Editing a minibinder against the UPF0102 protein BXY53_2477

The binder covered a patch of helix, strand and loop on the surface of BXY53_2477, a UPF0102 protein from Dichotomicrobium thermohalophilum. It was 69 residues long and met the target with two helices. Every structure and outcome here was computed, with no affinity measurement behind it.

Target sequence: MGQLMLEVEESTNAVNPGNNQSSALRTRKRRKAPSSYLKGIDAEAIAAQILQRKGFRLLDRRYRTAAGELDLVVADGQSLAFVEVKRRTSHATAGEAITVRQQIRMTGAAEIWLQEHPEYADRDITFDAVLICPRSAPQHIPDAFRPAA

Starting binder: DDDIDDKEIKKDVKTLFKRFKKLDKKIKKYAKEAKKNKGKKGKKAKKKISFALKLMSWNLRFLDELLKQ

Predicted starting complex, target first:
């Protein structure tokens, strides 16, 4: 978990020589205070709450398989949605869509999830995104795999 | 280009071809179930076919996108 290298961060900055990174390599990730503030936000919990307010029930979180991972799995009486939660640092309209490789992983994990939960095989199935930005309201995007146009 | 990127693309392409074969077998299985059963069981089999066809459509698009890289 920790050692040292600290490193190298945002890359664009020069490495600070001798600056506390330290030493040693300390244990676990304890101190990325300000620059890791956005990484400390529990975006998946926020996304689950928004979906629950829309009438979805949360079935699973952080479902991991050899094929990939699903951030959230939610359902209502007619639908089952596999959800990718994406964090954005600002109100940006040029954010990246879910990449093809992530879509490949999500669809693989979804198929495994359905093998383990056959009672949901009759729902209308979608792959959605939820965008979390600290400065604006979260946004639920149904059917987020569709190509532009 | 990096050898790592080529290896990852090749791995993804192999994954997609394995999925095409698996989905074909599932569709054939669900088609037999849909013919054999009426009512709720037959409707469930037809929905499984519909989702399997949607997965095939996405996998074809993924393959097309990977081969453009």
């Amino acid at each position: 978990m920790g050692q040292l290298m600290l490193e190298v961060e945002e890359s664009t900055n020069a490495v600070n020589p001798g600056n506390n990174q330290s030493s040693a390599l300390r244990t676990r990730k304890r101190r990325k205070a300000p620059s890791s503030y956005l990484k400390g936000i529990d975006a998946e919990a926020i996304a689950a709450q928004i979906l629950q307010r829309k009438g979805f029930r949360l079935l699973d979180r952080r479902y991991r398989t050899a094929a990939g991972e699903l951030d959230l799995v939610v359902a209502d009486g007619q639908s089952l949605a596999f959800v990718e939660v994406k964090r954005r640092t600002s109100h940006a309209t040029a954010g990246e869509a879910i990449t093809v490789r992530q879509q490949i992983r999500m669809t693989g994990a979804a198929e495994i999830w359905l093998q383990e939960h056959p009672e949901y095989a009759d729902r209308d199935i979608t792959f959605d995104a939820v965008l979390i930005c600290p400065r604006s309201a979260p946004q639920h995007i149904p059917d987020a795999f569709r190509p532009a146009a | 280009d990096d050898d790592i990127d080529d290896k990852e693309i090749k791995k993804d392409v192999k994954t997609l071809f394995k999925r095409f074969k698996k989905l074909d077998k599932k569709i054939k299985k669900y088609a037999k179930e849909a013919k054999k059963n009426k009512g709720k069981k037959g409707k469930k089999a037809k929905k499984k076919i519909s989702f399997a066809l949607k997965l095939m459509s996405w996998n074809l698009r993924f393959l097309d996108e990977l081969l453009k890289q």

Each mutant was made from, and compared with, the best design so far, called the incumbent. Residues numbered up to 69 are the binder's and higher ones the target's, unless marked otherwise. Edits came in threes, so the reasons offered are inferences.

The first mutant carried K48M, F51A and W58I. Lys48 had rested on Ala121, Phe51 on Leu114, Ile125 and Phe127, and Trp58 on Phe127 and Phe145. Predicted binding, given these edits, dropped sharply. Met48 reached Gln115 and Pro118, but Ala51 met only Ala121 and Ile58 only Phe127. Removing two rings probably left the hydrophobic patch underfilled.

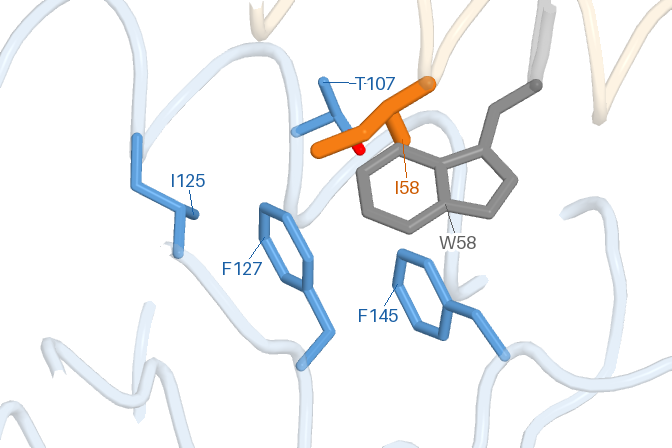
W58I near target Ile125, Phe127 and Phe145, with the old side chain gray, the new one orange and target residues blue. The close-ups each come from a single predicted structure, whose polar contacts are dashed; the text follows the consensus of the predictions, so the two can differ.

R19H, R61L and Q69S came next. Arg19 had hydrogen-bonded to Thr107 and the Ile104 backbone, and Arg61 to the Phe145 backbone; Gln69 had no stable partner. Here the edits greatly lowered modelled binding. No reliable placement emerged, perhaps because histidine lacks arginine's reach and leucine's side chain cannot hydrogen-bond.

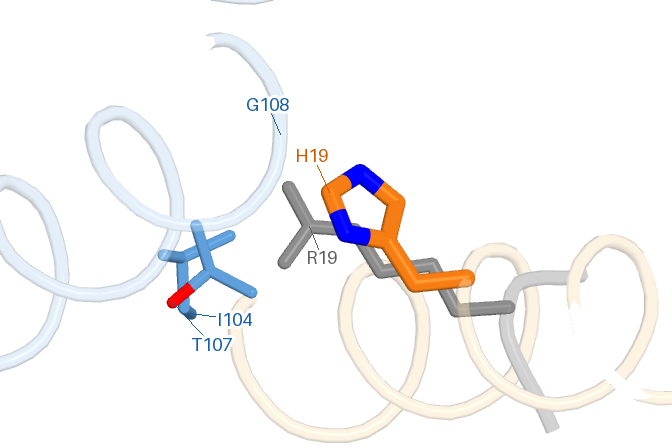
R19H near target Ile104, Thr107 and Gly108.

I9D, D12P and F51R changed an isoleucine grazing Arg101, an aspartate salt-bridged to it, and the ring on Leu114, Ile125 and Phe127. Once they were in the sequence, computed affinity was far lower. Asp9 made a backbone hydrogen bond with Arg101, but Pro12 lost the bridge and may have strained its helix. Arg51 bonded to the Ala121 backbone, yet left Phe127 and brought charge into nonpolar surroundings.

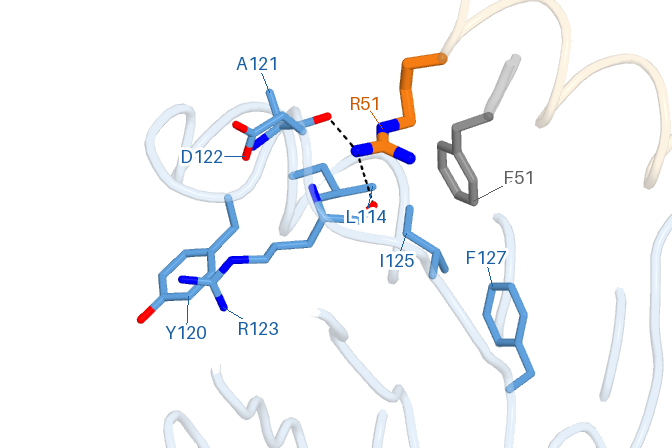
F51R near target Leu114, Ala121, Ile125 and Phe127.

L16F, L23Q and K44Y replaced a leucine lying on Ile104 and residues that only brushed Glu111 and the Pro118 region, respectively. They were expected to lower affinity greatly. The binder's position became uncertain; Phe16 may have crowded Ile104.

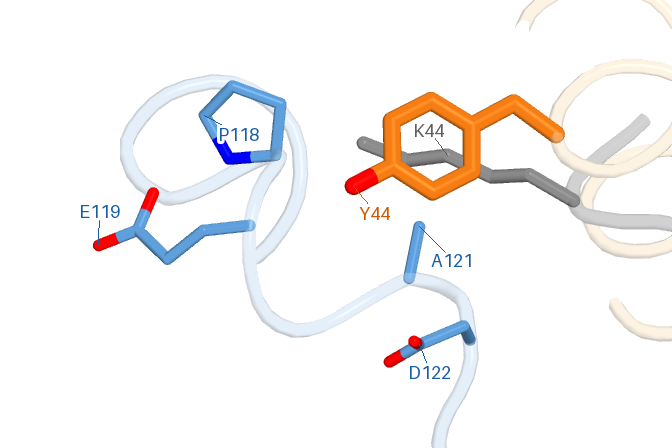
K44Y near target Pro118, Glu119, Ala121 and Asp122.

Before K47I, L55A and F62Y, Lys47 had bonded to the Asp122 backbone and paired with Asp124, Leu55 had lain on Thr107 and Glu111, and Phe62 on Val100, Gln103, Ile104, Thr107 and Phe145. Predicted binding fell steeply. The binder shifted, Ile47 and Ala55 made little contact, and Tyr62 left Ile104 and Thr107 for Arg146 and Pro147. Lost packing along the target helix was a likely cause.

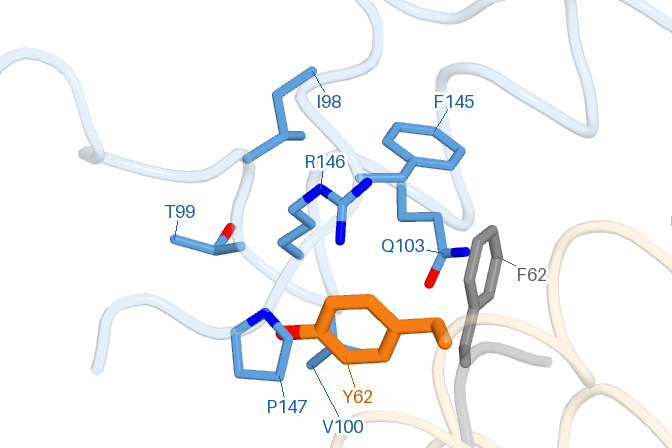
F62Y near target Val100, Gln103, Arg146 and Pro147, with the old binder laid onto the new pose.

R19F, K44L and F51A altered the arginine bonded to Ile104 and Thr107, the lysine skimming Pro118, and the ring in the Leu114 patch. Here modelled binding weakened greatly. In a shifted pose, Phe19 lay against Ile104, Thr107 and Gly108, Leu44 met Pro118, and Ala51 kept only Leu114. The new packing apparently could not repay the lost hydrogen bonds and ring.

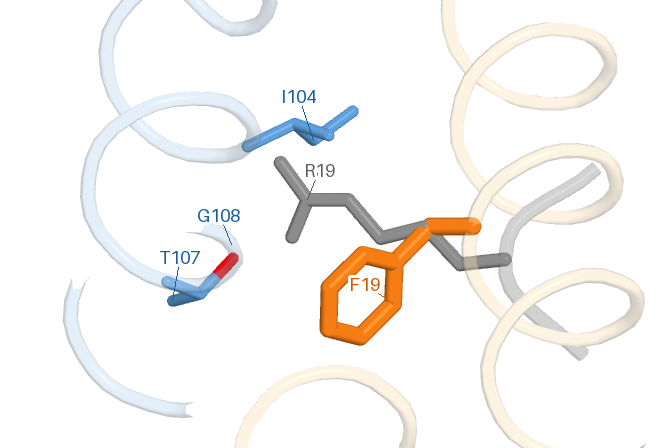
R19F near target Ile104, Thr107 and Gly108, with the old binder laid onto the new pose.

R19K, L55P and F62L changed three residues that all touched Thr107. With them in place, computed affinity was much lower. The binder moved: Lys19 kept only the Thr107 bond, Pro55 lost contact, and Leu62 gave up Thr107 and Phe145. Proline probably also disturbed the second helix.

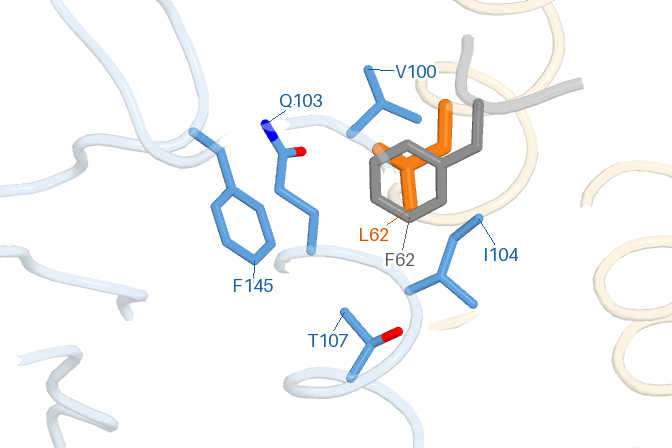
F62L near target Val100, Gln103, Ile104, Thr107 and Phe145.

D12N, L23K and W58R replaced Arg101's salt-bridge partner, the leucine near Glu111, and the tryptophan on Phe127 and Phe145. They were expected to cut affinity severely. No dependable complex was found, plausibly because asparagine lacked the charge for Arg101 and arginine suited the aromatic patch poorly.

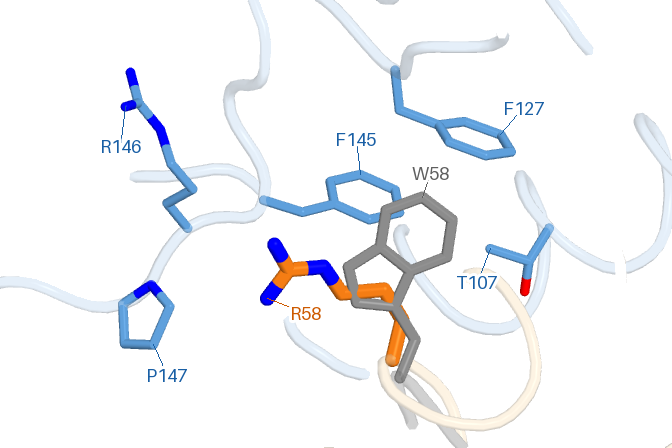
W58R near target Phe127 and Phe145, with the mutant laid onto the earlier design's pose.

K44Q, K47S and K54Y replaced lysines that had, respectively, skimmed Pro118, engaged Asp122 and Asp124, and bonded to the Ile125 backbone. Predicted binding rose, and all three edits passed into the new incumbent. Gln44 had no lasting contact, Ser47 sat against Ala121 and Asp122, and Tyr54 lay on Phe127 and Pro147. Elsewhere, Lys26 gained a hydrogen bond to Gln115. The added ring plausibly covered more nonpolar surface, though its share was not isolated.

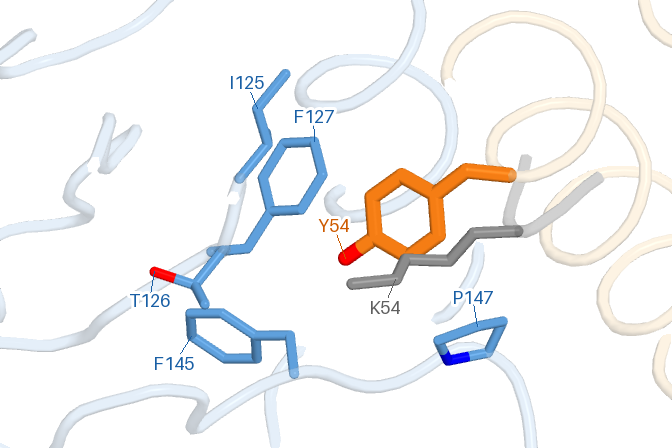
K54Y near target Ile125, Phe127 and Pro147.

In K48M, A52L and L55F, the lysine had been grazing Pro118 and Ala121, the alanine had no regular partner, and the leucine lay on Glu111. Here the edits sharply lowered modelled binding. Met48 met Gln115 and Pro118, Leu52 brushed Gln115, and Phe55 spread from Thr107 to Phe127. However, Tyr54 lost Phe127 and Lys26 its bridge to Glu111, suggesting that the added bulk displaced useful contacts.

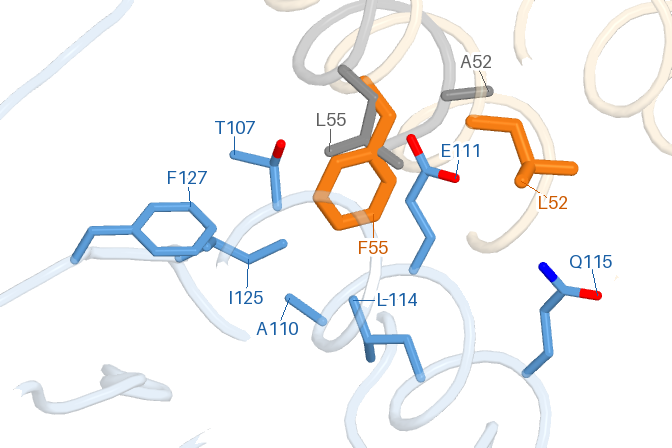
L55F and A52L near target Glu111, Leu114, Gln115 and Phe127.

R19I, L23M and F51D changed the arginine bonded to Ile104 and Thr107, the leucine near Glu111, and the ring on Glu111, Leu114 and Ile125. Once they were made, computed affinity was far lower. The binding mode was unresolved. Isoleucine could not supply arginine's bonds, and aspartate probably fitted badly between nonpolar residues and acidic Glu111.

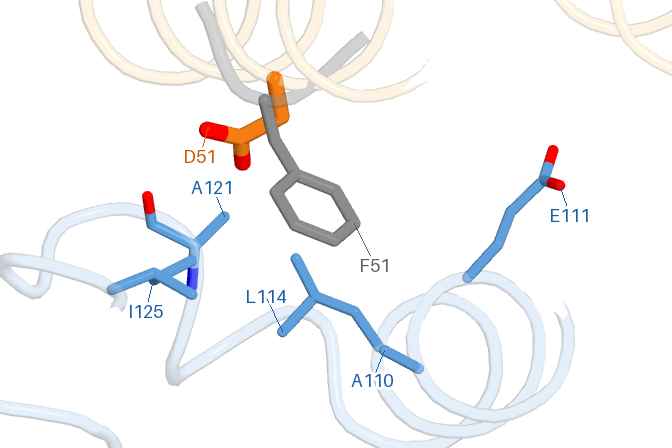
F51D near target Glu111, Leu114 and Ile125, with the mutant laid onto the earlier design's pose.

D12Q, L16Y and F62V altered three residues that touched Ile104, with Asp12 also pairing with Arg101. They were expected to reduce affinity greatly. No trustworthy pose remained, perhaps because the charge was gone and the fit around Ile104 spoiled.

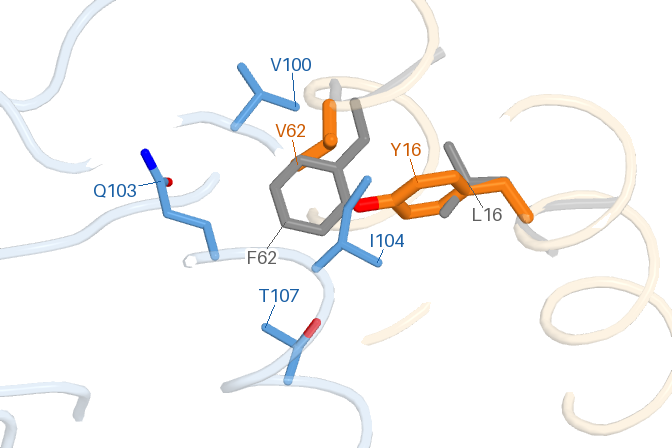
F62V and L16Y near target Val100, Gln103, Ile104 and Thr107, with the mutant laid onto the earlier design's pose.

K22Y, L55A and F62L replaced a lysine grazing Glu111, the leucine resting on it, and the ring spanning Val100 to Thr107. Predicted binding dropped heavily. Tyr22 met Glu111, but Ala55 hardly did, and Leu62 held only Gln103 and Ile104. The binder shifted and the Lys26 bridge broke, possibly because the smaller side chains seated it poorly.

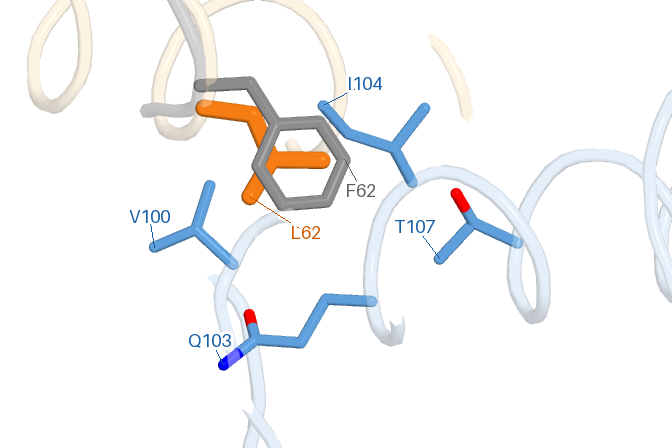
F62L near target Val100, Gln103, Ile104 and Thr107.

Before K26Y, R61L and Q69A, Lys26 had engaged Glu111 and Gln115, Arg61 had lain on Pro147, and Gln69 had been free. Here modelled binding suffered a large loss. The binder could not be placed with confidence; removing a positive charge beside Glu111 may have contributed.

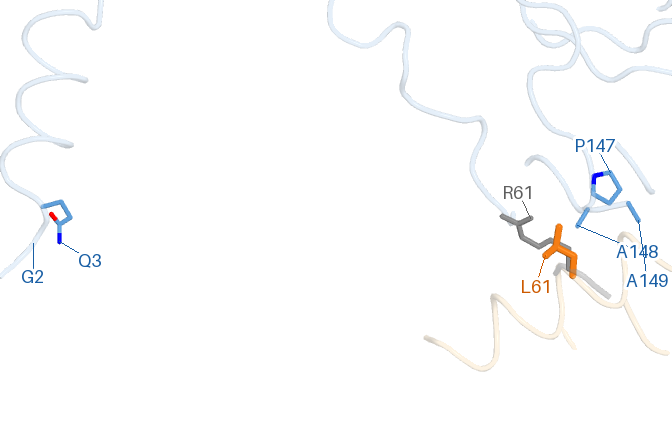
R61L near target Pro147, Ala148 and Ala149.

R61S, F62W and E65K changed the residues on Pro147, on the Val100 to Thr107 stretch, and on Val100, respectively. With these edits, computed affinity was much lower. All three kept those partners, and Trp62 added a hydrogen bond to Gln103. Elsewhere, Asp12 and Arg19 lost packing on Ile104, and Lys11 approached the like-charged Arg101. Tryptophan's bulk may have nudged the first helix.

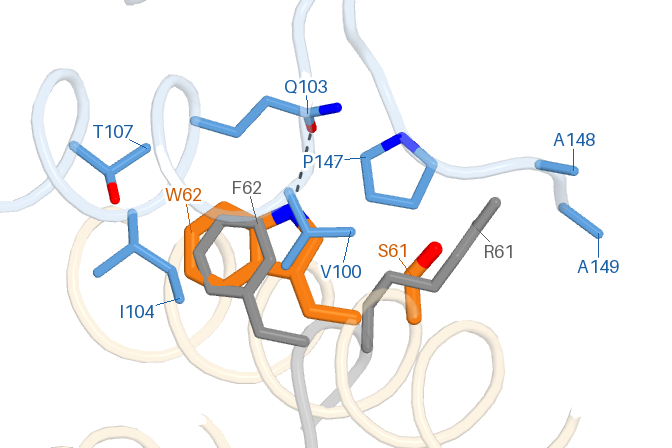
F62W and R61S near target Val100, Gln103, Ile104 and Pro147.

E8S, L23R and L55Y replaced a glutamate now salt-bridged to Arg101 and the leucines near and on Glu111. They were expected to weaken affinity substantially. No credible arrangement emerged. Serine could not keep the bridge, and tyrosine may have been too large at position 55.

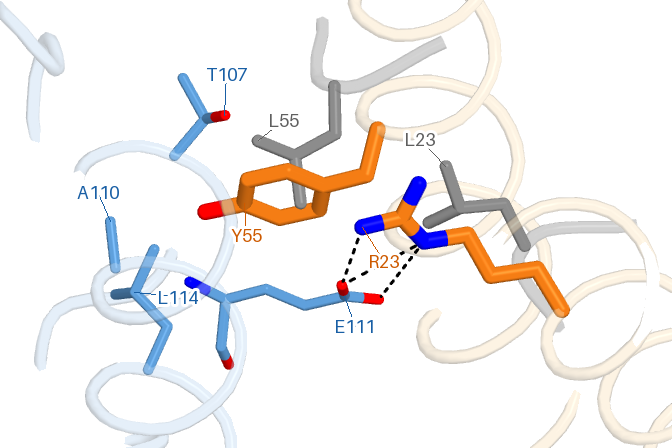
L55Y and L23R near target Thr107, Glu111 and Leu114.

In I9G, L16Y and R61V, Ile9 had lacked a stable contact, Leu16 had touched Ile104, and Arg61 had touched Pro147. Predicted binding fell a long way, and the pose was uncertain. Glycine and valine favor helices less than the residues they replaced, and Tyr16 may have crowded Ile104.

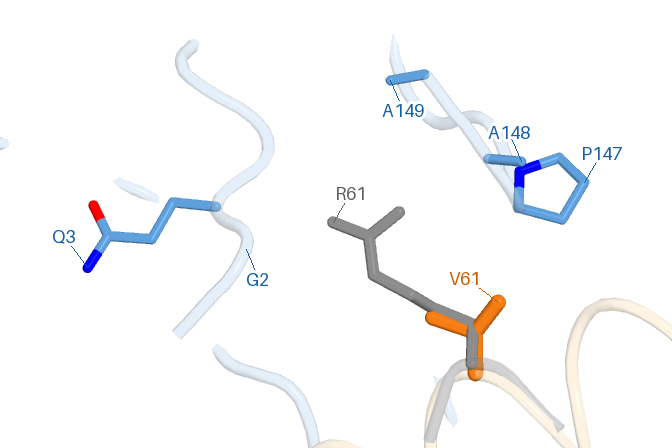
R61V near target Pro147, Ala148 and Ala149, with the mutant laid onto the earlier design's pose.

K22R, K25R and K48M replaced a lysine grazing Glu111, one without a partner, and one skimming Pro118 and Ala121. Here the edits raised modelled binding, and the incumbent took on all three. Arg22 formed a salt bridge with Glu111, Arg25 stayed free, and Met48 settled on Leu114, Pro118 and Ala121. The bridge and the nonpolar packing may both have helped. K48M had also appeared in two much weaker mutants, so its value alone remained unknown.

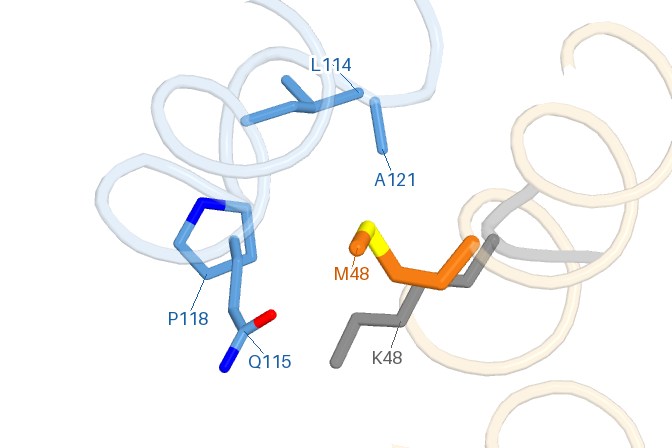
K48M near target Leu114, Gln115, Pro118 and Ala121.

Before R19E, L23A and R61K, Arg19 had bonded to Ile104 and Thr107, Leu23 had brushed Glu111, and Arg61 had lain on Pro147 while bonding to Gln103 and the Arg146 backbone. Once these edits were in, computed affinity was far lower. Glu19 merely rested on Ile104, Ala23 lost contact, Lys61 kept only Pro147, and the Asp12 bridge to Arg101 broke. Losing both arginines' hydrogen bonds probably loosened the interface.

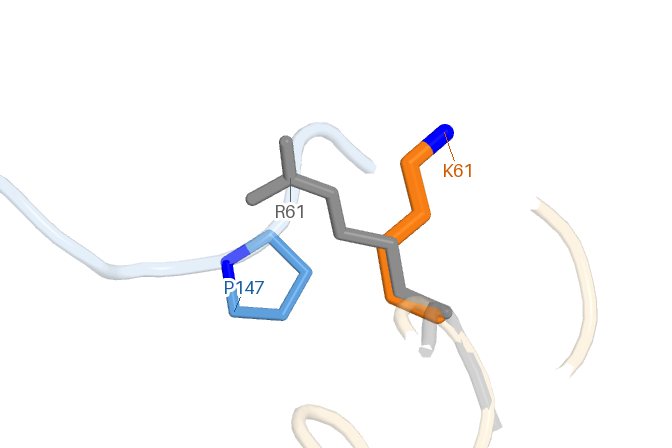
R61K near target Pro147, with the old binder laid onto the new pose.

The best design overall carried K22R, K25R, K44Q, K47S, K48M and K54Y. Its interface was confidently modelled, and its predicted binding was far better than the starting binder's.

Final binder: DDDIDDKEIKKDVKTLFKRFKRLDRKIKKYAKEAKKNKGKKGKQAKSMISFALYLMSWNLRFLDELLKQ

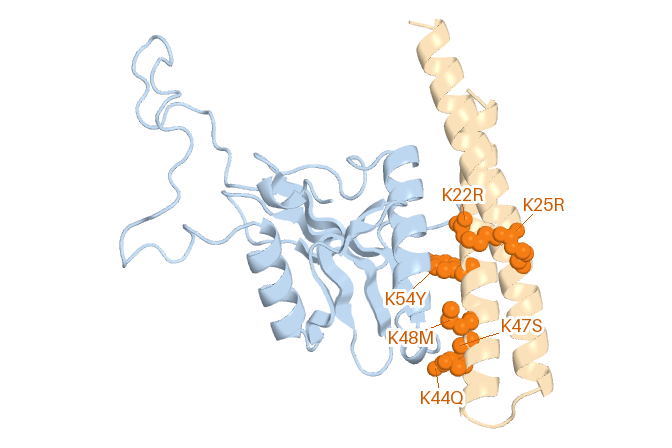
The whole final complex, with the target pale blue, the binder pale orange and side chains that differ from the start as orange spheres.

Although no edit was tested alone, the predictions favored an aromatic core: Phe51 on Leu114 and Ile125, Tyr54 and Trp58 on Phe127 and Pro147, and Phe62 on the helix from Val100 to Thr107. Beside it they favored medium-sized nonpolar side chains, with Leu16 on Ile104, Leu55 against Glu111 and Met48 by Pro118. Around the rim they favored acids at 8 and 12 for Arg101, basic residues at 22 and 26 for Glu111, and hydrogen-bonding arginines at 19 and 61. They disfavored mutants that shrank or charged the core rings, resized positions 16, 55 or 62, removed those rim charges, or put proline into a helix.